# Design review: a nanobody against a glyoxylase I family protein from Caulobacter

The target is a glyoxylase I family protein from Caulobacter; the chain shown may be one domain of it.

Target sequence: MPASSSPLASVLGPSHIALEVADLERSLQFYTSVLGLEIFYDERQTATPPSIKGVVAGFAIELAQIQPPPAANGPTQVKPPAGAPCVAFTVEDAIGAHGRLRAAGVSVESAVKEVQGVKFFYVYDPDGYPMELIEFPPGARALADLRRYFDATPSV

Starting nanobody: QVQLVESGGGSVQAGGSLRLSCAASGYTDSLLSMGWFRQAPGKEREGVAALNTRLNVAYYADSVKGRFTVSLDNAKNTVYLQMNSLKPEDTALYYCAATDEPGWPSLSESDYNYWGQGTQVTVSA

Predicted structure:
């Protein structure tokens, strides 16, 4: 791999995302039911803040209880600020997933968008964190796989 | 219009059980979330349990976990709250709440659009 310079941080790859959530049990139920989160390390009793680590299709997610925990009748959402990063998950069938999520009462955008064969929509978790569910054309499973389409096309 | 009617309240001694019912009526195809709230004299109303009616996924306030169970009868459009091992501090006016707006079930009253009139539960020492 030819390189003219080295980056200042020697990144080895993606590790995980971490979300601070208002109610850890509620978020765990959402991610398990909606995205198929599988817990691999449960630190609810041993960590400060209480936390859970799991995977969604092999990608690691940490859910951590905000501190201090909300009062019994206090705010029930973190509500991320405008411009916060959005995590994306590749799905097999965006239109079908949208329909099932909508029928289950999950907060989703009203329609699936399509741009050049890529289909996507946003879903919102219990704290208002946006997540993109995105389906790529056949032969691609992630955004980086599309480099071949764009590198092979000089201009449009 | 959605109407919610609670029933099943009453008086019971500590350690006893009660089952509350919340019958929903109206022409919505279904309510997406339903919840139980309670208000003790001189206190703020607080969330007790919440249910996603489509996935049948429930979650509970810490103070009632393991003692209370929420369930849904789809045929009757009725939500139940089974309250076991009741304590004097469970004494309150219990409200059923619902929303037809998308979202995950919540113990926050601001997330609910429809409310019942309440049913009294009294637990004596």
């Amino acid at each position: 791999m030819p390189a003219s310079s080295s980056p200042l941080a020697s990144v080895l790859g993606p590790s995980h995302i971490a979300l601070e959530v208002a109610d850890l049990e509620r978020s765990l139920q959402f991610y398990t039911s909606v995205l198929g989160l599988e817990i691999f390390y449960d630190e609810r009793q041993t960590a400060t803040p209480p936390s859970i680590k799991g995977v969604v299709a092999g990608f690691a997610i940490e859910l951590a209880q905000i501190q201090p925990p909300p009062a019994a009748n206090g705010p029930t959402q973190v509500k991320p600020p405008a411009g916060a990063p959005c995590v994306a998950f590749t799905v097999e069938d965006a239109i079908g997933a949208h329909g099932r999520l909508r029928a289950a009462g999950v907060s989703v955008e009203s329609a699936v968008k399509e741009v050049q064969g890529v289909k996507f929509f946003y879903v919102y978790d219990p704290d208002g964190y946006p997540m993109e569910l995105i389906e790529f054309p056949p032969g691609a499973r992630a955004l980086a796989d599309l480099r071949r389409y764009f590198d092979a096309t000089p201009s449009v | 219009q959605v109407q919610l009617v609670e029933s099943g309240g009453g008086s019971v001694q500590a350690g006893g059980s009660l089952r509350l019912s919340c019958a929903a009526s109206g022409y919505t195809d279904s309510l997406l979330s339903m919840g139980w709230f309670r208000q003790a004299p001189g206190k703020e109303r607080e969330g007790v349990a919440a249910l996603n009616t489509r996935l049948n996924v429930a979650y509970y306030a810490d103070s009632v976990k393991g003692r209370f169970t929420v369930s849904l009868d789809n045929a009757k459009n009725t939500v139940y709250l089974q309250m076991n091992s009741l304590k004097p501090e469970d004494t309150a006016l219990y409200y059923c709440a619902a929303t037809d707006e998308p979202g995950w079930p919540s113990l926050s009253e601001s997330d609910y659009n429809y409310w019942g009139q309440g049913t009294q539960v009294t637990v004596s020492a």

Every structure and every effect on binding described here was computed by a model, and none was measured at the bench.

## Asn52 to Thr and Tyr59 to Phe

Both substitutions fell in CDR2 of the starting design, the first running best. The side chain of Asn52 hydrogen-bonded to the backbone of the target's Ala104. Tyr59 hydrogen-bonded to the target's Asp23 and packed against Asp23 and Arg26.

The interface with the target after these substitutions was predicted to be less stable, so the starting design stayed the running best. Neither new residue was placed reliably. Phe lacks tyrosine's hydroxyl, so a lost polar contact may have contributed, but the pair cannot be separated.

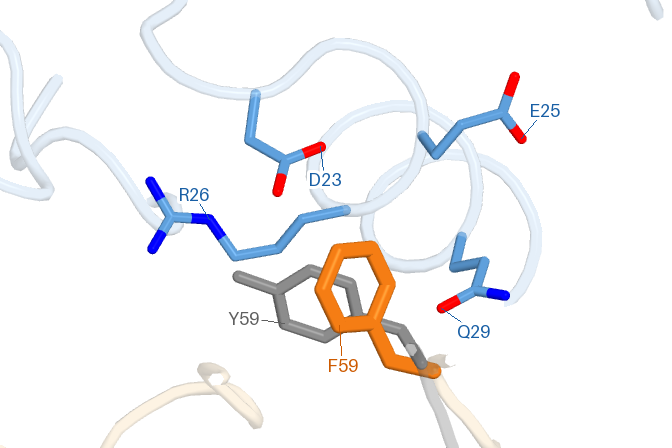
Tyr59 to Phe, with the old side chain in gray, the new one in orange, and the target's Asp23, Glu25, Arg26 and Gln29 in blue. Throughout, dashed lines are the polar contacts of just the one model drawn; the description keeps to bonds found in a majority of the models.

## Asn52 to Leu, Pro102 to Gly and Trp104 to Tyr

Asn52 again gave up its side-chain hydrogen bond to Ala104. In CDR3, Pro102 packed on the target's Ser107, while Trp104 lay against Arg26, Gln29, Phe30, Ser33, Val34, Val106 and Pro126.

With all three substitutions, the binder was predicted to bind the target far less strongly, and the running best was kept. The model gave no dependable placement for the new side chains. Tyr is smaller than Trp and probably fills this broad, mostly nonpolar contact less well, though the other two changes may share the blame.

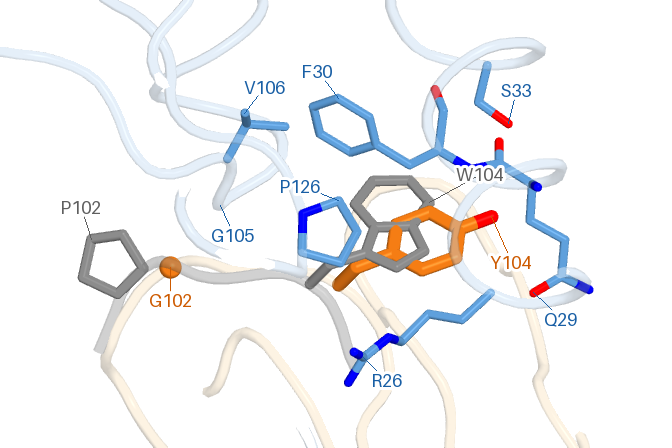
Trp104 to Tyr and Pro102 to Gly, laid onto the earlier design's pose, with the target's Arg26, Gln29, Phe30, Ser33, Gly105, Val106 and Pro126.

## Leu32 to Tyr and Asn56 to Asp

Leu32, in CDR1, packed on the target's Gly105. Asn56, in CDR2, had no lasting contact with the target.

The double mutant showed much poorer predicted binding and was not carried forward. Its contacts could not be assigned with confidence. Tyr is larger and more polar than Leu, which may not suit the spot beside Gly105, but the added negative charge at position 56 could also have mattered.

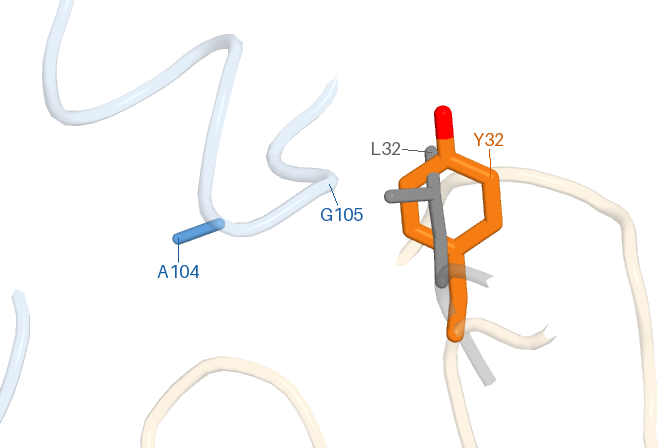
Leu32 to Tyr, with the target's Ala104 and Gly105.

## Asn52 to Thr and Ala58 to His

Here the Thr52 substitution returned with a new CDR2 partner. Asn52 held the backbone of Ala104 through its side chain, whereas Ala58 used its own backbone to hydrogen-bond to the target's Gln29.

Together these substitutions were predicted to be strongly detrimental to binding the target, relative to the running best, which stayed in place. The new arrangement was left unresolved. His is much bulkier than Ala and may have disturbed a contact that needs only the backbone; the share owed to Thr52 is unknown.

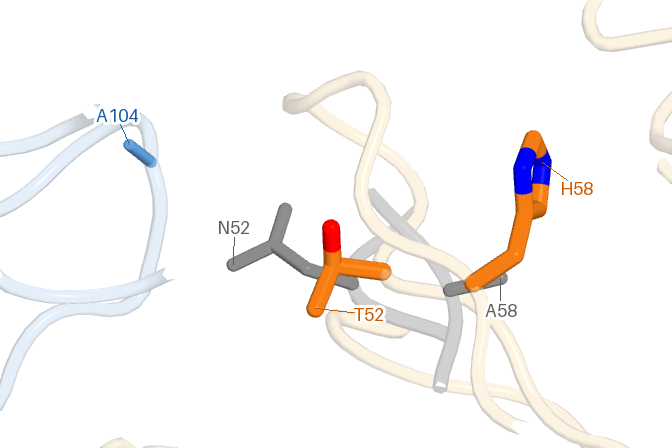
Ala58 to His and Asn52 to Thr, with the target's Ala104.

## Gly103 to Leu

Gly103, in CDR3, shared a backbone-to-backbone hydrogen bond with the target's Gly105. This mutant changed nothing else.

The interface with the target was predicted to be far less stable after the substitution, and the running best did not change. No trustworthy position emerged for Leu103. Since glycine has no side chain, the likeliest problem is the bulk that Leu added.

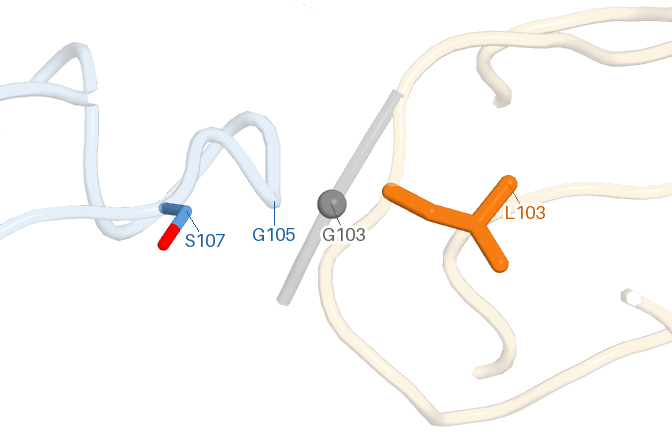
Gly103 to Leu, with the target's Gly105 and Ser107.

## Leu32 to Phe, Pro105 to Ala and Glu109 to Leu

Leu32 packed on Gly105 from CDR1. The two CDR3 residues did less: Pro105 made slight contact with the target's Arg26, and Glu109 with its Asn73.

A binder carrying all three substitutions was predicted to bind much less strongly, so it was set aside. Contacts for the new residues remained uncertain. The larger Phe may fit poorly beside Gly105, but the trial does not isolate it from the other changes.

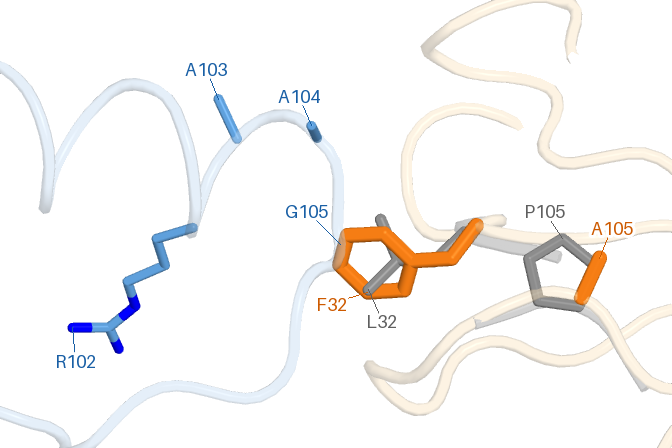
Leu32 to Phe and Pro105 to Ala, with the target's Arg102, Ala103, Ala104 and Gly105.

## Tyr59 to His

Tyr59 was still making its hydrogen bond to Asp23 and packing on Asp23 and Arg26. It was the only residue changed.

The mutant showed better predicted binding and became the running best. His59 packed on the target's Glu25 and Arg26, and the contact with Asp23 was gone. A ring that is both aromatic and polar seems to suit this charged patch, even without the original hydrogen bond.

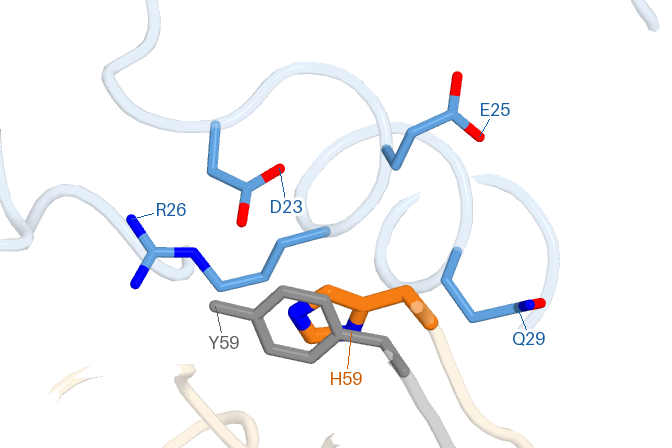
Tyr59 to His, with the target's Asp23, Glu25, Arg26 and Gln29.

## Arg54 to Lys, Leu107 to Tyr and Ser108 to Asp

In the new running best, the side chain of Arg54 in CDR2 hydrogen-bonded to the backbone of Ala103 and packed on Ala103 and Ala104. In CDR3, Leu107 grazed the target's Asp23 and Ser108 packed on its Thr76.

The three substitutions together were predicted to be beneficial for binding the target, and the mutant was carried forward. Yet the visible contacts thinned: Lys54 kept only Ala104, Tyr107 still just grazed Asp23, Asp108 touched Thr76 only lightly, and Val57 lost its packing on Gln29. These contacts do not explain the gain, and no single substitution can claim it.

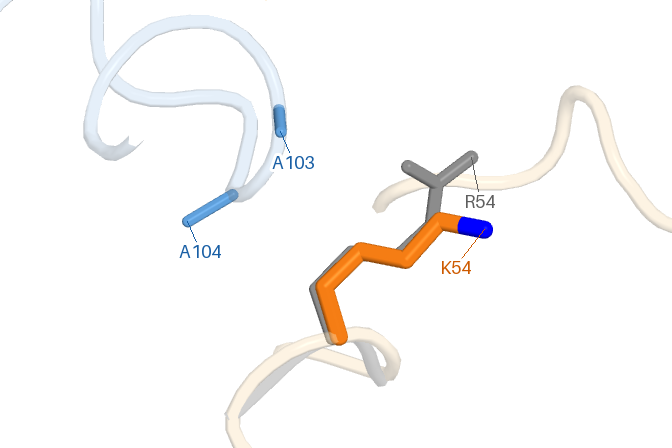
Arg54 to Lys, with the target's Ala103 and Ala104.

## Thr53 to Val and His59 to Tyr

Thr53, in CDR2, had no lasting contact with the target. His59 packed on Glu25 and Arg26, and this mutant restored the original Tyr there.

The interface with the target was predicted to be more stable, making this the new running best. Tyr59 packed on the same two target residues as His59 had, and Val53 still made no steady contact. The contacts therefore leave the improvement unexplained, and the two substitutions were not tested apart.

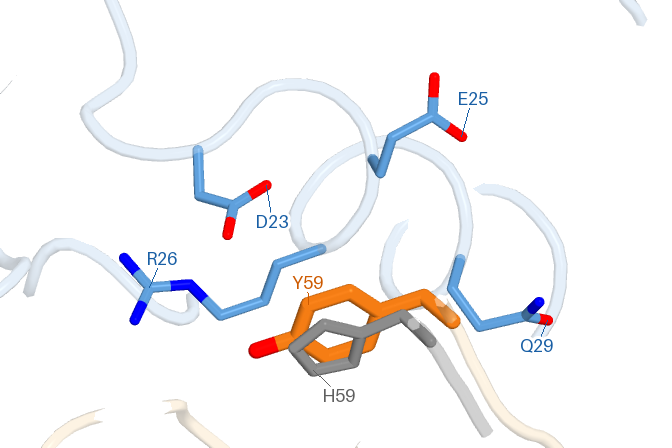
His59 to Tyr, with the target's Asp23, Glu25, Arg26 and Gln29.

## Ala58 to Gln, Pro105 to Ser and Tyr107 to Met

Ala58 supplied its backbone hydrogen bond to Gln29, while Pro105 and Tyr107 made only light contact with Arg26 and Asp23, respectively.

With these substitutions the binder was predicted to bind far less strongly, and it was not adopted. The replacements had no well-defined placement. Gln is larger than Ala and may crowd position 58, but either CDR3 change could also have contributed.

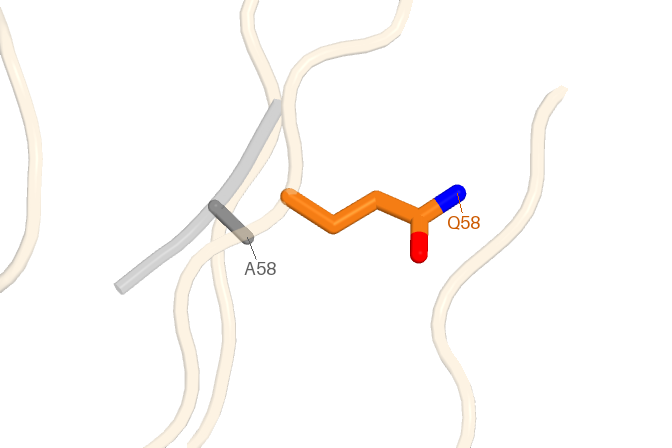
Ala58 to Gln, with no target residue close enough to be drawn.

## Lys54 to Asn, Ser106 to Leu and Asp108 to Gly

Lys54 packed on Ala104. Ser106 and Asp108, both in CDR3, lightly touched Arg26 and Thr76.

This triple mutant showed much poorer predicted binding, leaving the running best unchanged. Where the new side chains would sit was unclear. Asn is shorter than Lys and carries no charge, a possible cause that the two accompanying changes prevent from being confirmed.

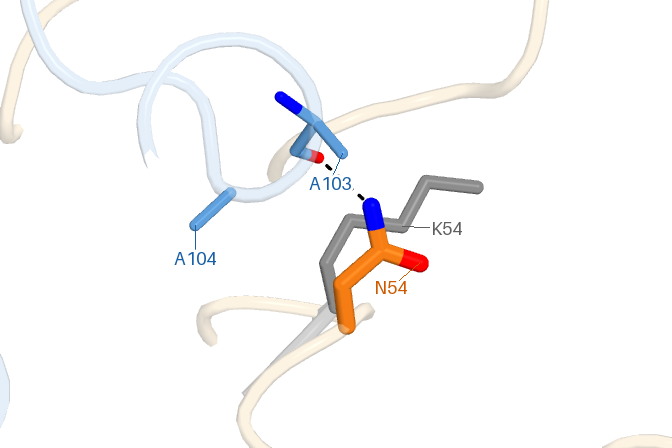
Lys54 to Asn, with the target's Ala103 and Ala104.

## Pro105 to Trp

Pro105 made only slight contact with Arg26, and it was changed alone.

The substitution was predicted to be strongly detrimental to binding the target, relative to the running best, and was dropped. The model could not settle Trp105 against the target. Its far greater size is the likely difficulty: a light contact did not mean there was room for a large ring.

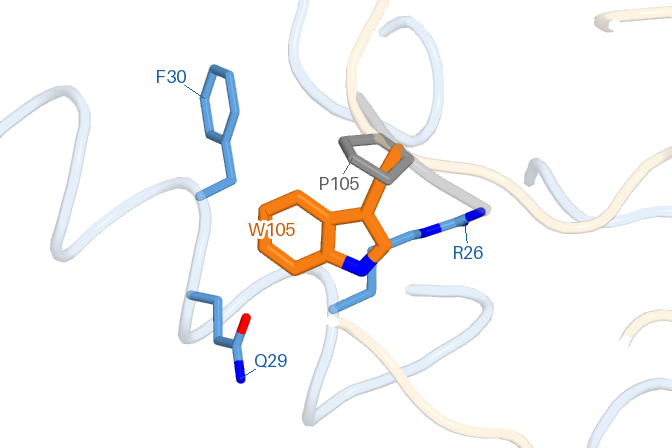
Pro105 to Trp, with the target's Arg26, Gln29 and Phe30.

## Leu55 to His and Tyr59 to Phe

Leu55, in CDR2, packed on Ala104, and Tyr59 packed on Glu25 and Arg26.

The interface with the target was predicted to be far less stable with both substitutions, so neither was kept. The new contacts were not resolved. His is more polar than Leu, and Phe lacks tyrosine's hydroxyl; either loss of matching chemistry could have contributed.

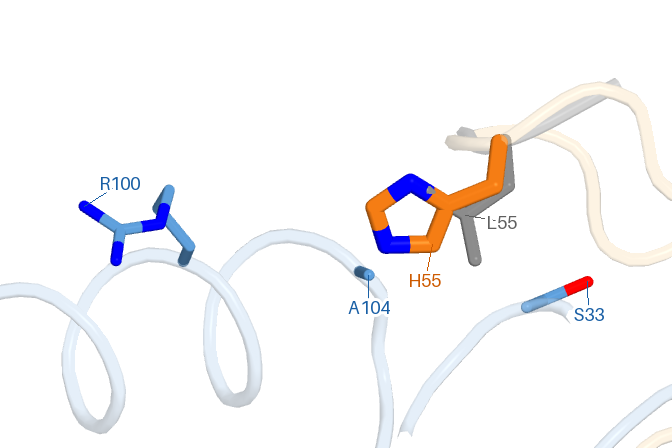
Leu55 to His, laid onto the earlier design's pose, with the target's Ser33, Arg100 and Ala104.

## Gly103 to Gln

Gly103 still paired with Gly105, backbone to backbone. Gln was the sole substitution.

The mutant was predicted to bind the target less strongly than the running best, which was retained. The backbone hydrogen bond survived, and Pro102 even gained packing on Gly105. Added side-chain bulk may again carry a cost, though the listed contacts do not show it directly.

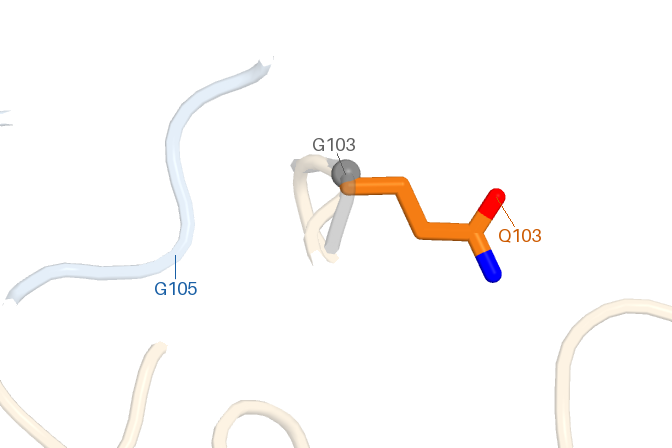
Gly103 to Gln, with the target's Gly105.

## Tyr107 to His

Tyr107 just grazed Asp23, and it alone was changed.

The mutant showed essentially unchanged predicted binding, and the running best was kept. His107 lightly touched Asp23 and Ala72, while Lys65 in the framework lost its packing on Glu25. Small gains and losses may have balanced out.

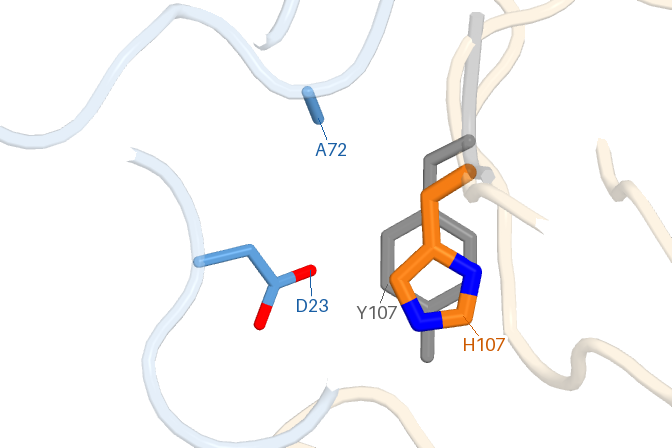
Tyr107 to His, with the target's Asp23 and Ala72.

## The overall best design

The best design was the mutant that brought in Val53 and restored Tyr59. Compared with the start, it carries Val53, Lys54, Tyr107 and Asp108. Its predicted binding was far better than the starting design's, and its modelled interface was confident.

Final nanobody: QVQLVESGGGSVQAGGSLRLSCAASGYTDSLLSMGWFRQAPGKEREGVAALNVKLNVAYYADSVKGRFTVSLDNAKNTVYLQMNSLKPEDTALYYCAATDEPGWPSYDESDYNYWGQGTQVTVSA

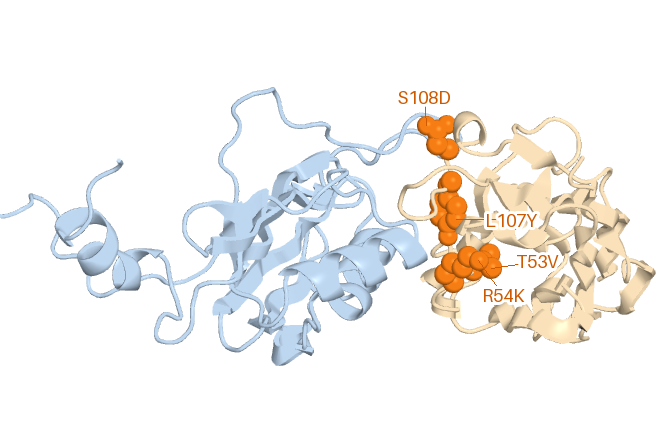
The whole final complex, with the target in pale blue, the binder in pale orange, and the side chains that differ from the start as orange spheres.

## What this target wants from a binder

The predictions favor a large aromatic side chain at position 104, where Trp spans Arg26, Gln29, Phe30, Ser33, Val34, Val106 and Pro126 of the target. Position 59 favors an aromatic ring with polar character: Tyr and His both appeared in improved designs, while Phe appeared only in weaker combinations.

Around the target's Ala104 and Gly105, the model favors keeping Asn52 for its side-chain hydrogen bond, and Leu32 and Leu55 for nonpolar packing. Their replacements all did worse, but always alongside other changes. A positive residue at 54 looks suitable, with Lys present in the best design.

Small residues are favored where the backbone does the work. At Gly103, both Leu and Gln were predicted to be harmful on their own. Ala58 probably follows the same rule, though its larger replacements were never tested alone. Pro105 is best not exchanged for Trp.

Position 107 looks more forgiving, since Tyr and His were predicted to perform alike. In the framework, Lys65 forms a modelled salt bridge with the target's Glu25 and is worth preserving, while Asp62 sits near that same Glu25 with a like charge, so further negative charge there is best avoided. The benefits of Val53 and Asp108 remain unassigned, because each arrived with other substitutions.